# A helical minibinder against a Thoeris anti-defense 2-like protein

The binder covers a largely helical surface of a Thoeris anti-defense 2-like domain-containing protein, where aromatic and aliphatic side chains lie among a few charged ones. The binder itself has 64 residues and meets this surface with two helices. All structures and outcomes here are computed predictions, and none comes from an assay.

Target sequence: MEFKKAFDLMKQGMKMKLPSWGGYWYWDNEKETIIMHTKEGMEKELRETERVIYTLSNILDDGWILADEENCPELGGEATFGFDEAIKYLKRGMKLARKGWNGKGIFIHLCETDATTNPFVCIDSSNLQTDNLDAKKNIVPWAPSQTDMLADDWVFFE

Starting binder sequence: SSPPEREISRVLAELQALKEGAERARAEAGDRGLSPRTRREMQRGAERLFRMLTAALVKVDAEQ

The two are predicted to dock like this:
Amino acid sequence: MEFKKAFDLMKQGMKMKLPSWGGYWYWDNEKETIIMHTKEGMEKELRETERVIYTLSNILDDGWILADEENCPELGGEATFGFDEAIKYLKRGMKLARKGWNGKGIFIHLCETDATTNPFVCIDSSNLQTDNLDAKKNIVPWAPSQTDMLADDWVFFE
Amino acid sequence: SSPPEREISRVLAELQALKEGAERARAEAGDRGLSPRTRREMQRGAERLFRMLTAALVKVDAEQ
């Protein structure tokens, strides 16, 4: 689409990009300006660009598209959340992980109990990828660290 | 279309004309490249039109 249409969509709250970009542009209602969000996560106002000619070449491009998780690396990460929301999802029976656990197959969930114990949050390493035959791959009660409770990188585990 | 929308369209058309003029000038210059004076003049024109465009975008927002 042409920039004029892309701008109309930005005004509606959409994130817009050219196909080759790792980042996107959006409209900030408070600042009343277009914000350029780079692939590195830096934000700069369009009107303050030091690269006017390059920016104008983008504005004149007719290849504008909606940014989404498939076409924009900056949006392509899983949605993350804080520990307050993590607790809500655990109570709903969801499996959760820290993004920083580097995909080791470790996750937390609410454990079902027998008739003699209350439910508890457990850490499950049954999917742990390791060469160590002595490594425990089991389900144990989870004790959150201060770092876990203050983390903002909680994700759903599949 | 609203007056600010017409201003955006007009400024975009002038920017397209400036781009096409710059392409022709680069083609005529070949390997020598554009003179420093010509580059400065084109850059000043582009910057003026860019400021006009960014101002017009704000006016469209204010009318909605």
């Amino acid at each position: 689409m042409e920039f004029k249409k892309a701008f109309d969509l930005m005004k509606q709250g959409m994130k817009m990009k050219l196909p080759s970009w790792g980042g996107y542009w959006y409209w900030d209602n408070e600042k009343e300006t277009i914000i350029m969000h780079t692939k590195e996560g830096m934000e700069k106002e369009l009107r303050e660009t030091e690269r006017v000619i390059y920016t104008l070449s983008n504005i004149l491009d007719d290849g504008w598209i909606l940014a989404d998780e498939e076409n924009c690396p900056e949006l392509g990460g899983e949605a993350t959340f804080g520990f307050d929301e993590a607790i809500k999802y655990l109570k709903r029976g969801m499996k959760l992980a820290r993004k920083g656990w580097n995909g080791k197959g470790i996750f937390i969930h609410l454990c079902e109990t027998d008739a003699t114990t209350n439910p508890f949050v457990c850490i499950d390493s049954s999917n742990l990828q390791t060469d160590n035959l002595d490594a425990k791959k089991n389900i144990v009660p989870w004790a959150p660290s201060q770092t876990d409770m203050l983390a903002d990188d909680w994700v759903f585990f599949e | 279309s609203s007056p600010p929308e017409r201003e955006i369209s007009r400024v975009l058309a002038e920017l397209q004309a400036l781009k096409e003029g710059a392409e022709r000038a680069r083609a005529e210059a070949g390997d020598r490249g554009l003179s420093p004076r010509t580059r400065r003049e084109m850059q000043r024109g582009a910057e003026r039109l860019f400021r006009m465009l960014t101002a017009a975008l704000v006016k469209v927002d204010a009318e909605q």

At the start, binder helix 1 lies against target Leu56 and Leu60 and hydrogen bonds to Lys4. Helix 2 runs from target Val52 and the loop around Arg47, past Ile59, Phe3 and Phe7, to Lys11 and Trp27. Each step mutates the parent, meaning the best design so far, and is judged against it.

## The two helices against the target's nonpolar face

Step 1 changes glutamine 43 to phenylalanine and threonine 54 to serine, and the pair is predicted to weaken binding. In the parent, Gln43 grazes target Ile53 and Thr54 rests against target Arg47. Serine lacks a methyl group that may support that packing, but the variant has no reliable pose, and neither mutation is tested alone.

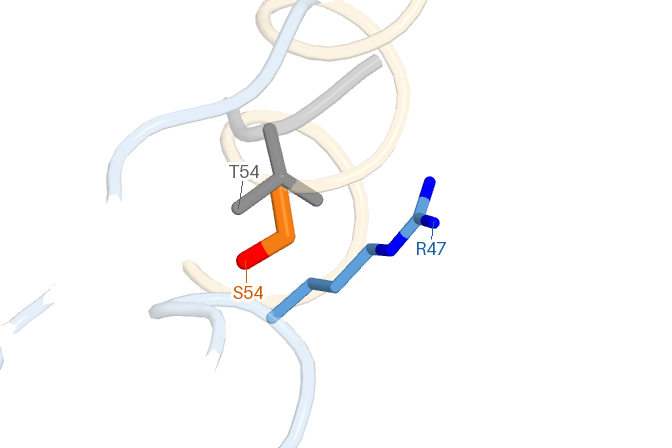
Threonine 54 to serine beside target Arg47, with the old side chain in gray, the new one in orange and the target residue in blue. Each close-up shows one of several predicted models, with close polar atoms joined by dashes; the discussion ignores those that don't recur across predictions.

In step 2, with isoleucine 8 to leucine in place, the target is expected to be engaged less well than by the parent. Binder Ile8 has no steady partner in this model, and Leu8 only brushes target Phe7. These contacts do not explain the loss.

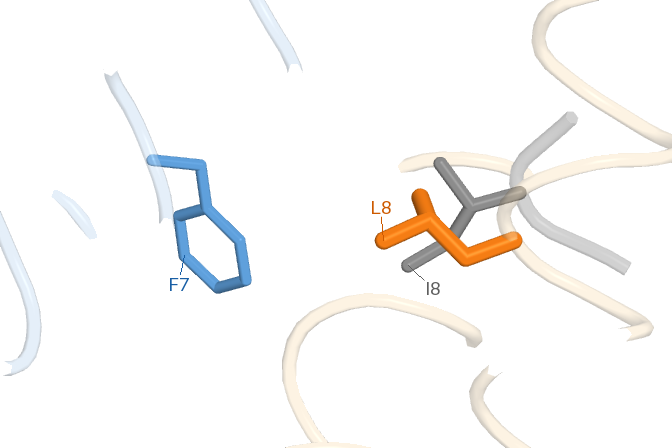
Isoleucine 8 to leucine, shown with target Phe7.

Step 3, glutamine 43 to phenylalanine with alanine 46 to phenylalanine, likely leaves predicted complex formation about unchanged. Both binder positions start with only glancing contacts. In a shifted pose, Phe43 meets target Glu48 and Val52, while Phe46 spreads over target Thr49, Val52, Thr55, Leu56 and Ile59.

Helix 1 gains some packing on target Leu56 and Leu60, but binder Ser9 loses its hydrogen bond, Leu15 leaves target Leu60, and Phe50 leaves target Thr49. The gains and losses plausibly cancel, and the starting design remains the parent.

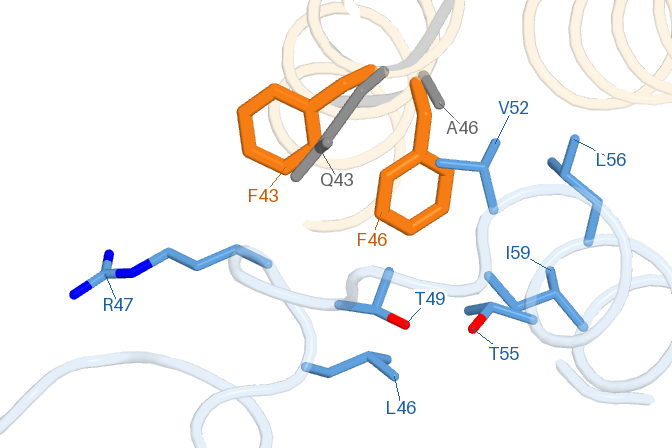
Alanine 46 and glutamine 43 to phenylalanine near target Thr49, Val52 and Leu56, with the old binder laid onto the new pose.

The call for step 4, lysine 19 to leucine, is that predicted binding is sharply down. Binder Lys19 lies against target Leu60, and the variant cannot be placed with confidence. Leucine might seem a natural partner for another leucine, but lysine's longer chain may offer nonpolar contact while keeping a charged tip in water.

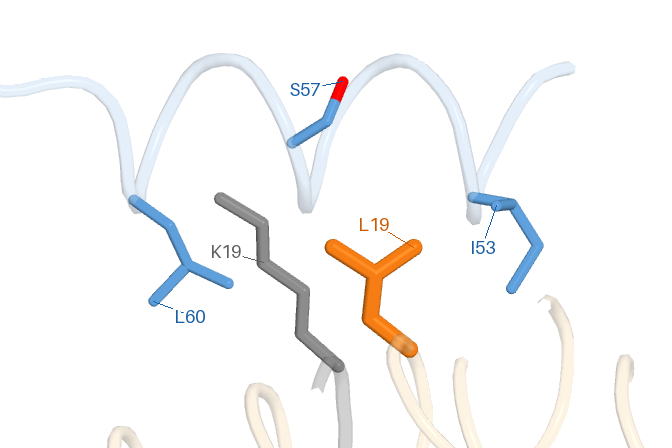
Lysine 19 to leucine, with target Ile53, Ser57 and Leu60.

## Helix 2 beside target Lys11 and Trp27

Step 5 changes aspartate 61 to leucine, which is computed to weaken binding greatly. Binder Asp61 touches target Lys11 and Trp27 and forms a salt bridge with the lysine, although it also sits near the like charge of target Glu32. Leucine removes both the attraction and the repulsion while adding bulk. No dependable pose shows which matters.

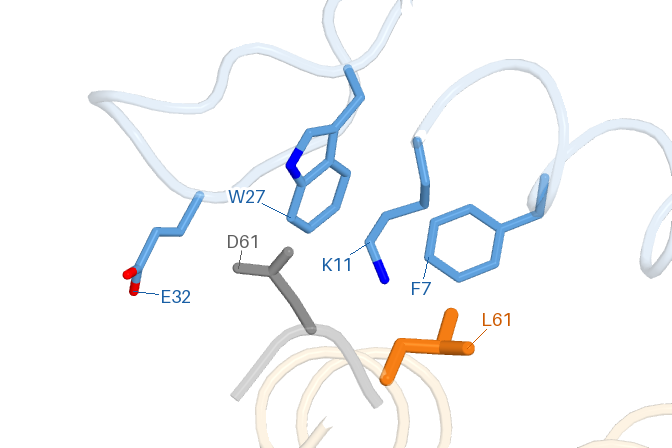
Aspartate 61 to leucine among target Phe7, Lys11, Trp27 and Glu32, with the variant laid onto the earlier design's pose.

With aspartate 61 to glutamate in step 6, modelled engagement is far poorer than the parent's, and again the pose is uncertain. Glutamate keeps the charge that pairs with target Lys11 but reaches one methylene farther. Since a nonpolar and an acidic replacement both fare badly, limited room beside target Trp27 is a reasonable inference.

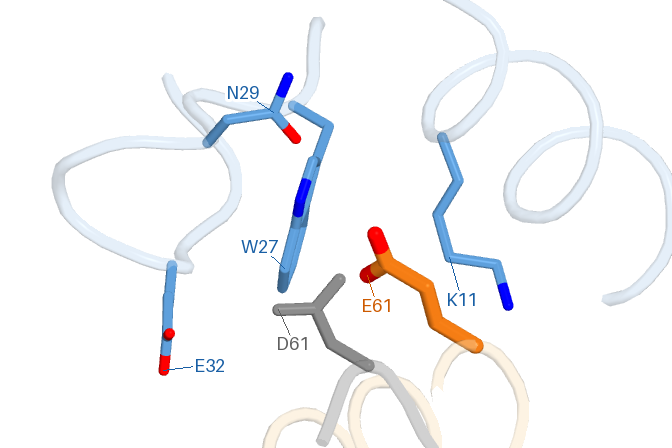
Aspartate 61 to glutamate, with target Lys11, Trp27, Asn29 and Glu32.

## Helix 1 over target Leu56, Ile59 and Leu60

Step 7, leucine 12 to methionine, is expected to disfavor complex formation. Binder Leu12 only skims target Ile59 and Leu60, and the methionine variant has no trustworthy placement. A branched side chain may hold this spot better than a flexible, unbranched one, though such light contacts are thin evidence.

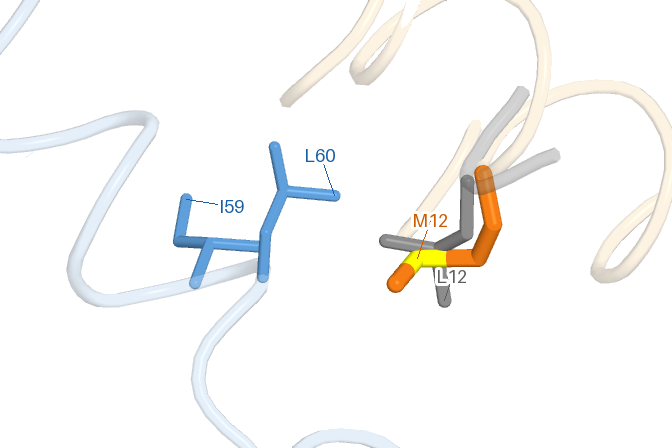
Leucine 12 to methionine next to target Ile59 and Leu60.

For step 8, leucine 15 to isoleucine, predicted binding is up by a large margin. Binder Ile15 sits against target Leu56 and Leu60 just as leucine does, and on the other helix Ala46 now settles onto target Ile53. Moving the branch closer to the backbone may improve the fit and let both helices seat more closely. This variant becomes the parent.

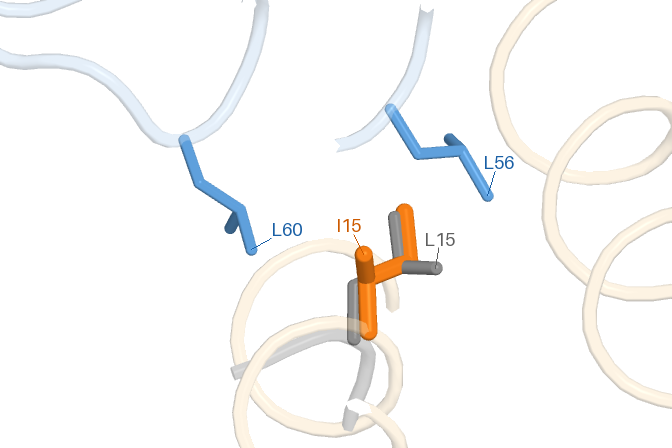
Leucine 15 to isoleucine, with target Leu56 and Leu60.

## The middle of helix 2

Step 9 combines phenylalanine 50 to arginine with leucine 57 to phenylalanine, and is predicted to weaken binding severely. In the parent, Phe50 nestles among target Leu46, Arg47, Thr49, Val52, Thr55 and Leu56, while Leu57 meets target Phe3 and Phe7. The variant yields no convincing pose. Arginine would bring a positive charge into a mostly uncharged pocket beside target Arg47, and Phe57 could crowd the target's rings, so either may be responsible.

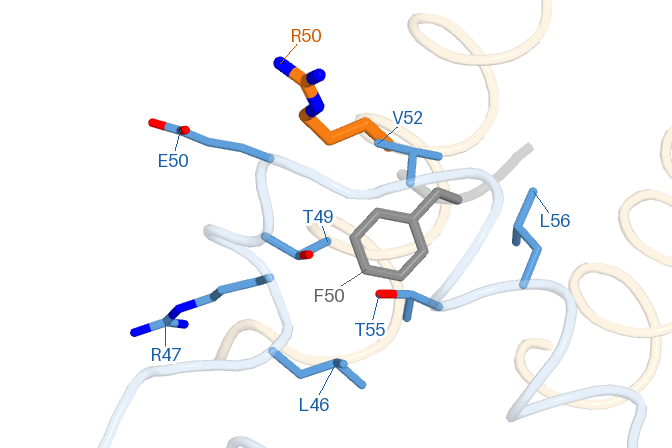
Phenylalanine 50 to arginine among target residues including Leu46, Arg47, Val52 and Leu56.

With leucine 57 to glutamine in step 10, the binder is expected to engage the target far less well than the parent does. Leucine gives target Phe3 and Phe7 a nonpolar partner, whereas the glutamine variant finds no settled arrangement. An amide there would probably give up water without gaining hydrogen bonds in return.

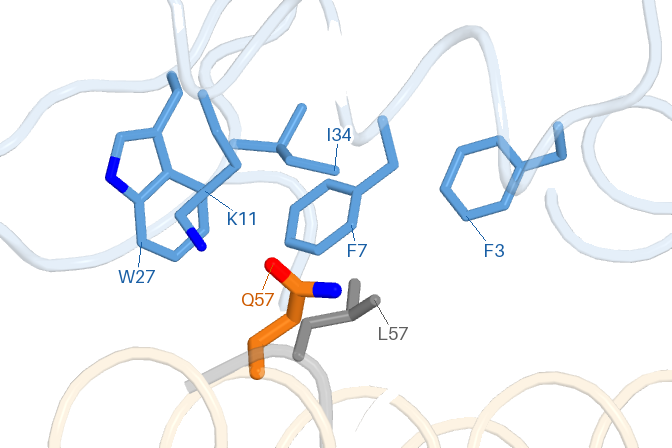
Leucine 57 to glutamine near target Phe3, Phe7 and Trp27, with the variant laid onto the earlier design's pose.

## The ends of the interface and the target's Leu46 loop

Step 11, leucine 18 to histidine with aspartate 61 to alanine, likely favors complex formation, as modelled. Neither residue at binder position 18 holds a steady target contact. Ala61 keeps the packing on target Trp27 while shedding both the salt bridge to Lys11 and the like charge near Glu32. Elsewhere, binder Gln16 comes to rest on target Leu60.

A small neutral residue fits the idea of limited room at position 61, and the salt bridge appears dispensable here. Histidine could still act through the binder's own fold, so the credit belongs to the pair. Both mutations join Ile15 in the new parent.

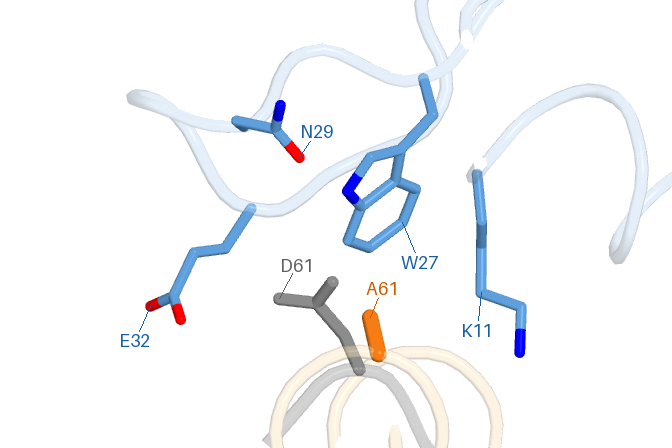
Aspartate 61 to alanine, with target Lys11, Trp27, Asn29 and Glu32.

The call for step 12, phenylalanine 50 to tyrosine, is that computed binding is down. Binder Tyr50 keeps the ring's packing partners and adds a hydrogen bond to the backbone of target Leu46, while binder Gln16 loses target Leu60. The new bond may not repay the cost of taking a hydroxyl out of water and fitting it into the pocket.

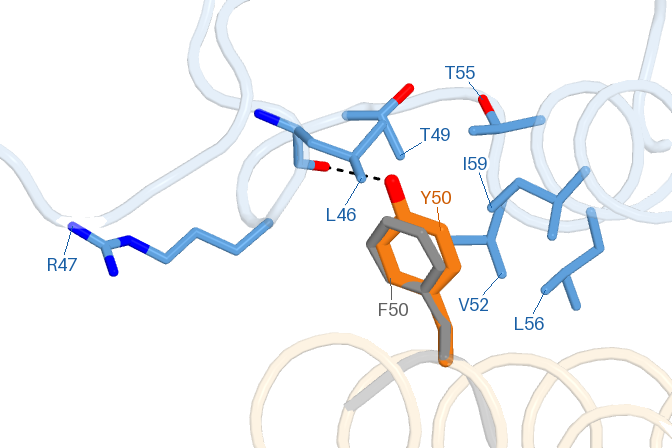
Phenylalanine 50 to tyrosine near target Leu46, Arg47, Thr49 and Val52, with the old binder laid onto the new pose.

## Around the target's first helix and Ile59

Step 13 changes serine 9 to glutamine and is predicted to leave binding about the same. Binder Ser9 hydrogen bonds to target Lys4, which Gln9 merely grazes. That bond seems to be worth little, perhaps because water serves the lysine equally well. The parent keeps serine.

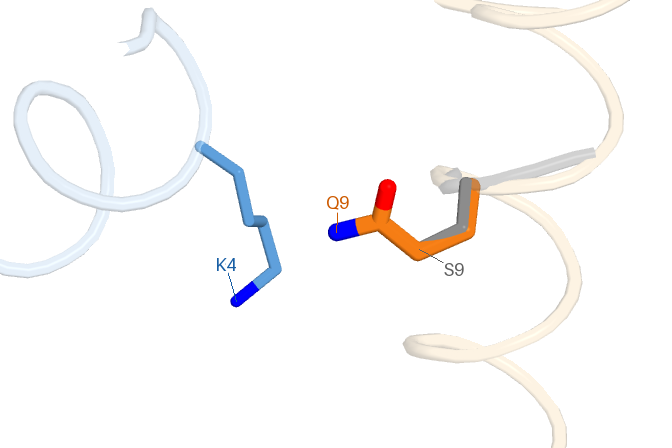
Serine 9 to glutamine beside target Lys4.

In step 14, with leucine 12 to isoleucine and glutamine 64 to alanine, modelled engagement is about as good as the parent's. Binder Ile12 keeps light contact with target Ile59 and Leu60 and also brushes Phe3, while Ala64 drops a faint contact with target Lys11. Binder Ile8 gains packing on target Phe7. The result is consistent with position 12 accepting branched side chains, but neither mutation is carried forward.

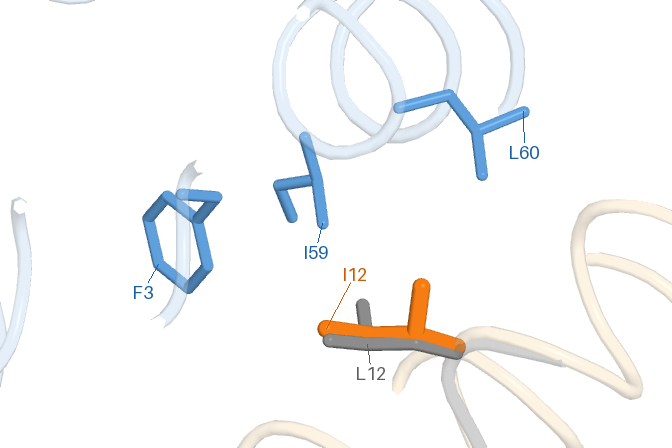
Leucine 12 to isoleucine, with target Phe3, Ile59 and Leu60.

Step 15, isoleucine 8 to valine with leucine 53 to tyrosine, is expected to disfavor complex formation strongly. In the current parent, Ile8 leans on target Lys4 and Leu53 on target Ile59. Valine shortens one side chain, and tyrosine puts a large ring with a polar tip at an aliphatic contact. The variant's pose is unresolved, and the two effects cannot be separated.

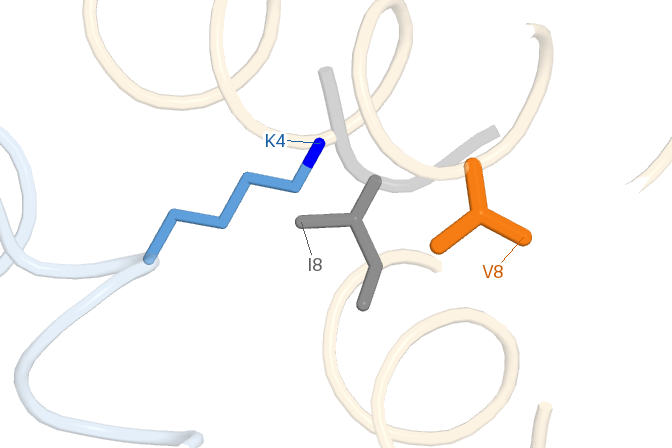
Isoleucine 8 to valine beside target Lys4, with the variant laid onto the earlier design's pose.

For step 16, isoleucine 8 to threonine, predicted binding is far down. Threonine branches as isoleucine does but is shorter and polar, so it probably offers less to the hydrocarbon stem of target Lys4. No reliable pose confirms this. Taken with the leucine result on the earlier parent, it suggests that both shape and nonpolar character matter at binder position 8.

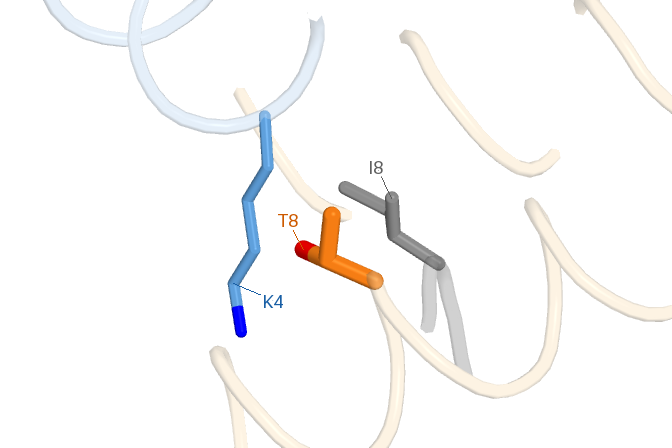
Isoleucine 8 to threonine, shown with target Lys4.

## Polar binder residues beside target Val52 and Leu60

Step 17 changes glutamate 47 to proline, which is computed to weaken binding greatly. Binder Glu47 lies against target Val52, which proline scarcely reaches. Binder Gln16 also loses target Leu60, and binder Ala46 loses target Ile53. Proline cannot donate a helical backbone hydrogen bond, so distortion of helix 2 could explain why the losses spread.

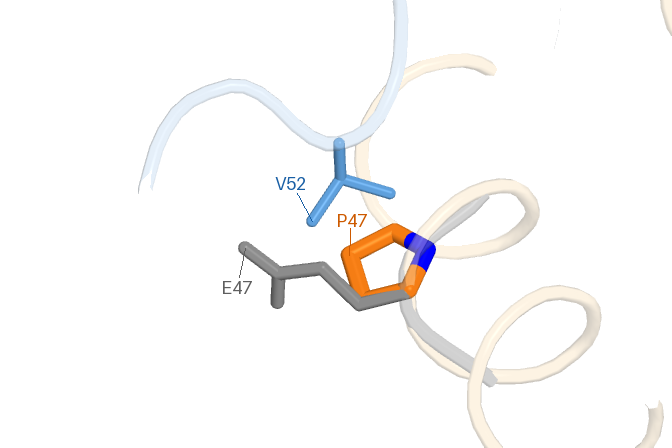
Glutamate 47 to proline next to target Val52.

With glutamine 16 to phenylalanine and lysine 19 to serine in step 18, predicted engagement falls far below the parent's. Both original residues rest on target Leu60, and the variant cannot be positioned with any certainty. Serine may be too short to replace lysine, in keeping with the sensitivity seen in step 4, but the new ring could also be at fault.

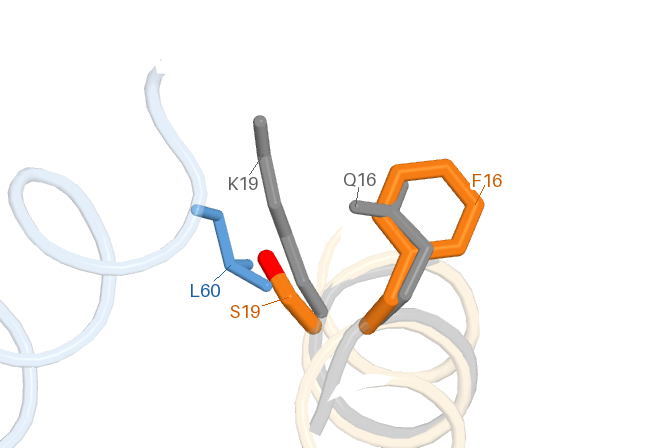
Glutamine 16 to phenylalanine and lysine 19 to serine beside target Leu60, with the variant laid onto the earlier design's pose.

## The whole interface

The best design overall is the parent from step 11, carrying leucine 15 to isoleucine, leucine 18 to histidine and aspartate 61 to alanine. It is predicted to bind far better than the start, and its interface is modelled with confidence.

Final binder sequence: SSPPEREISRVLAEIQAHKEGAERARAEAGDRGLSPRTRREMQRGAERLFRMLTAALVKVAAEQ

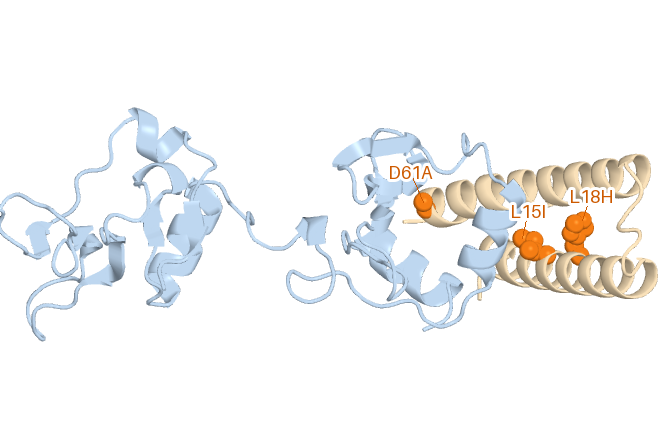
The final complex, with the target in pale blue, the binder in pale orange and the side chains that differ from the start as orange spheres.

The predictions favor closely fitted nonpolar side chains on both helices. On helix 2, Phe50 fills the pocket between the target's Leu46 loop and the helix bearing Val52, and Leu57 covers target Phe3 and Phe7. Binder Leu53 on target Ile59, Thr54 on target Arg47 and Val60 on target Phe7 and Lys11 extend that face, though none is tested alone. On helix 1, isoleucine is preferred at position 15, against target Leu56 and Leu60, and at position 8, against target Lys4.

Around this core, the models favor a long side chain such as lysine at binder position 19, a branched aliphatic one at 12, and a small one at 61, where alanine does best in the company of His18. They disfavor polar groups at binder positions 8, 50 and 57, extra bulk at 61, and proline within helix 2. Added contacts or hydrogen bonds do not by themselves improve predicted binding, and this surface appears to respond more to the shape of the side chains that meet it.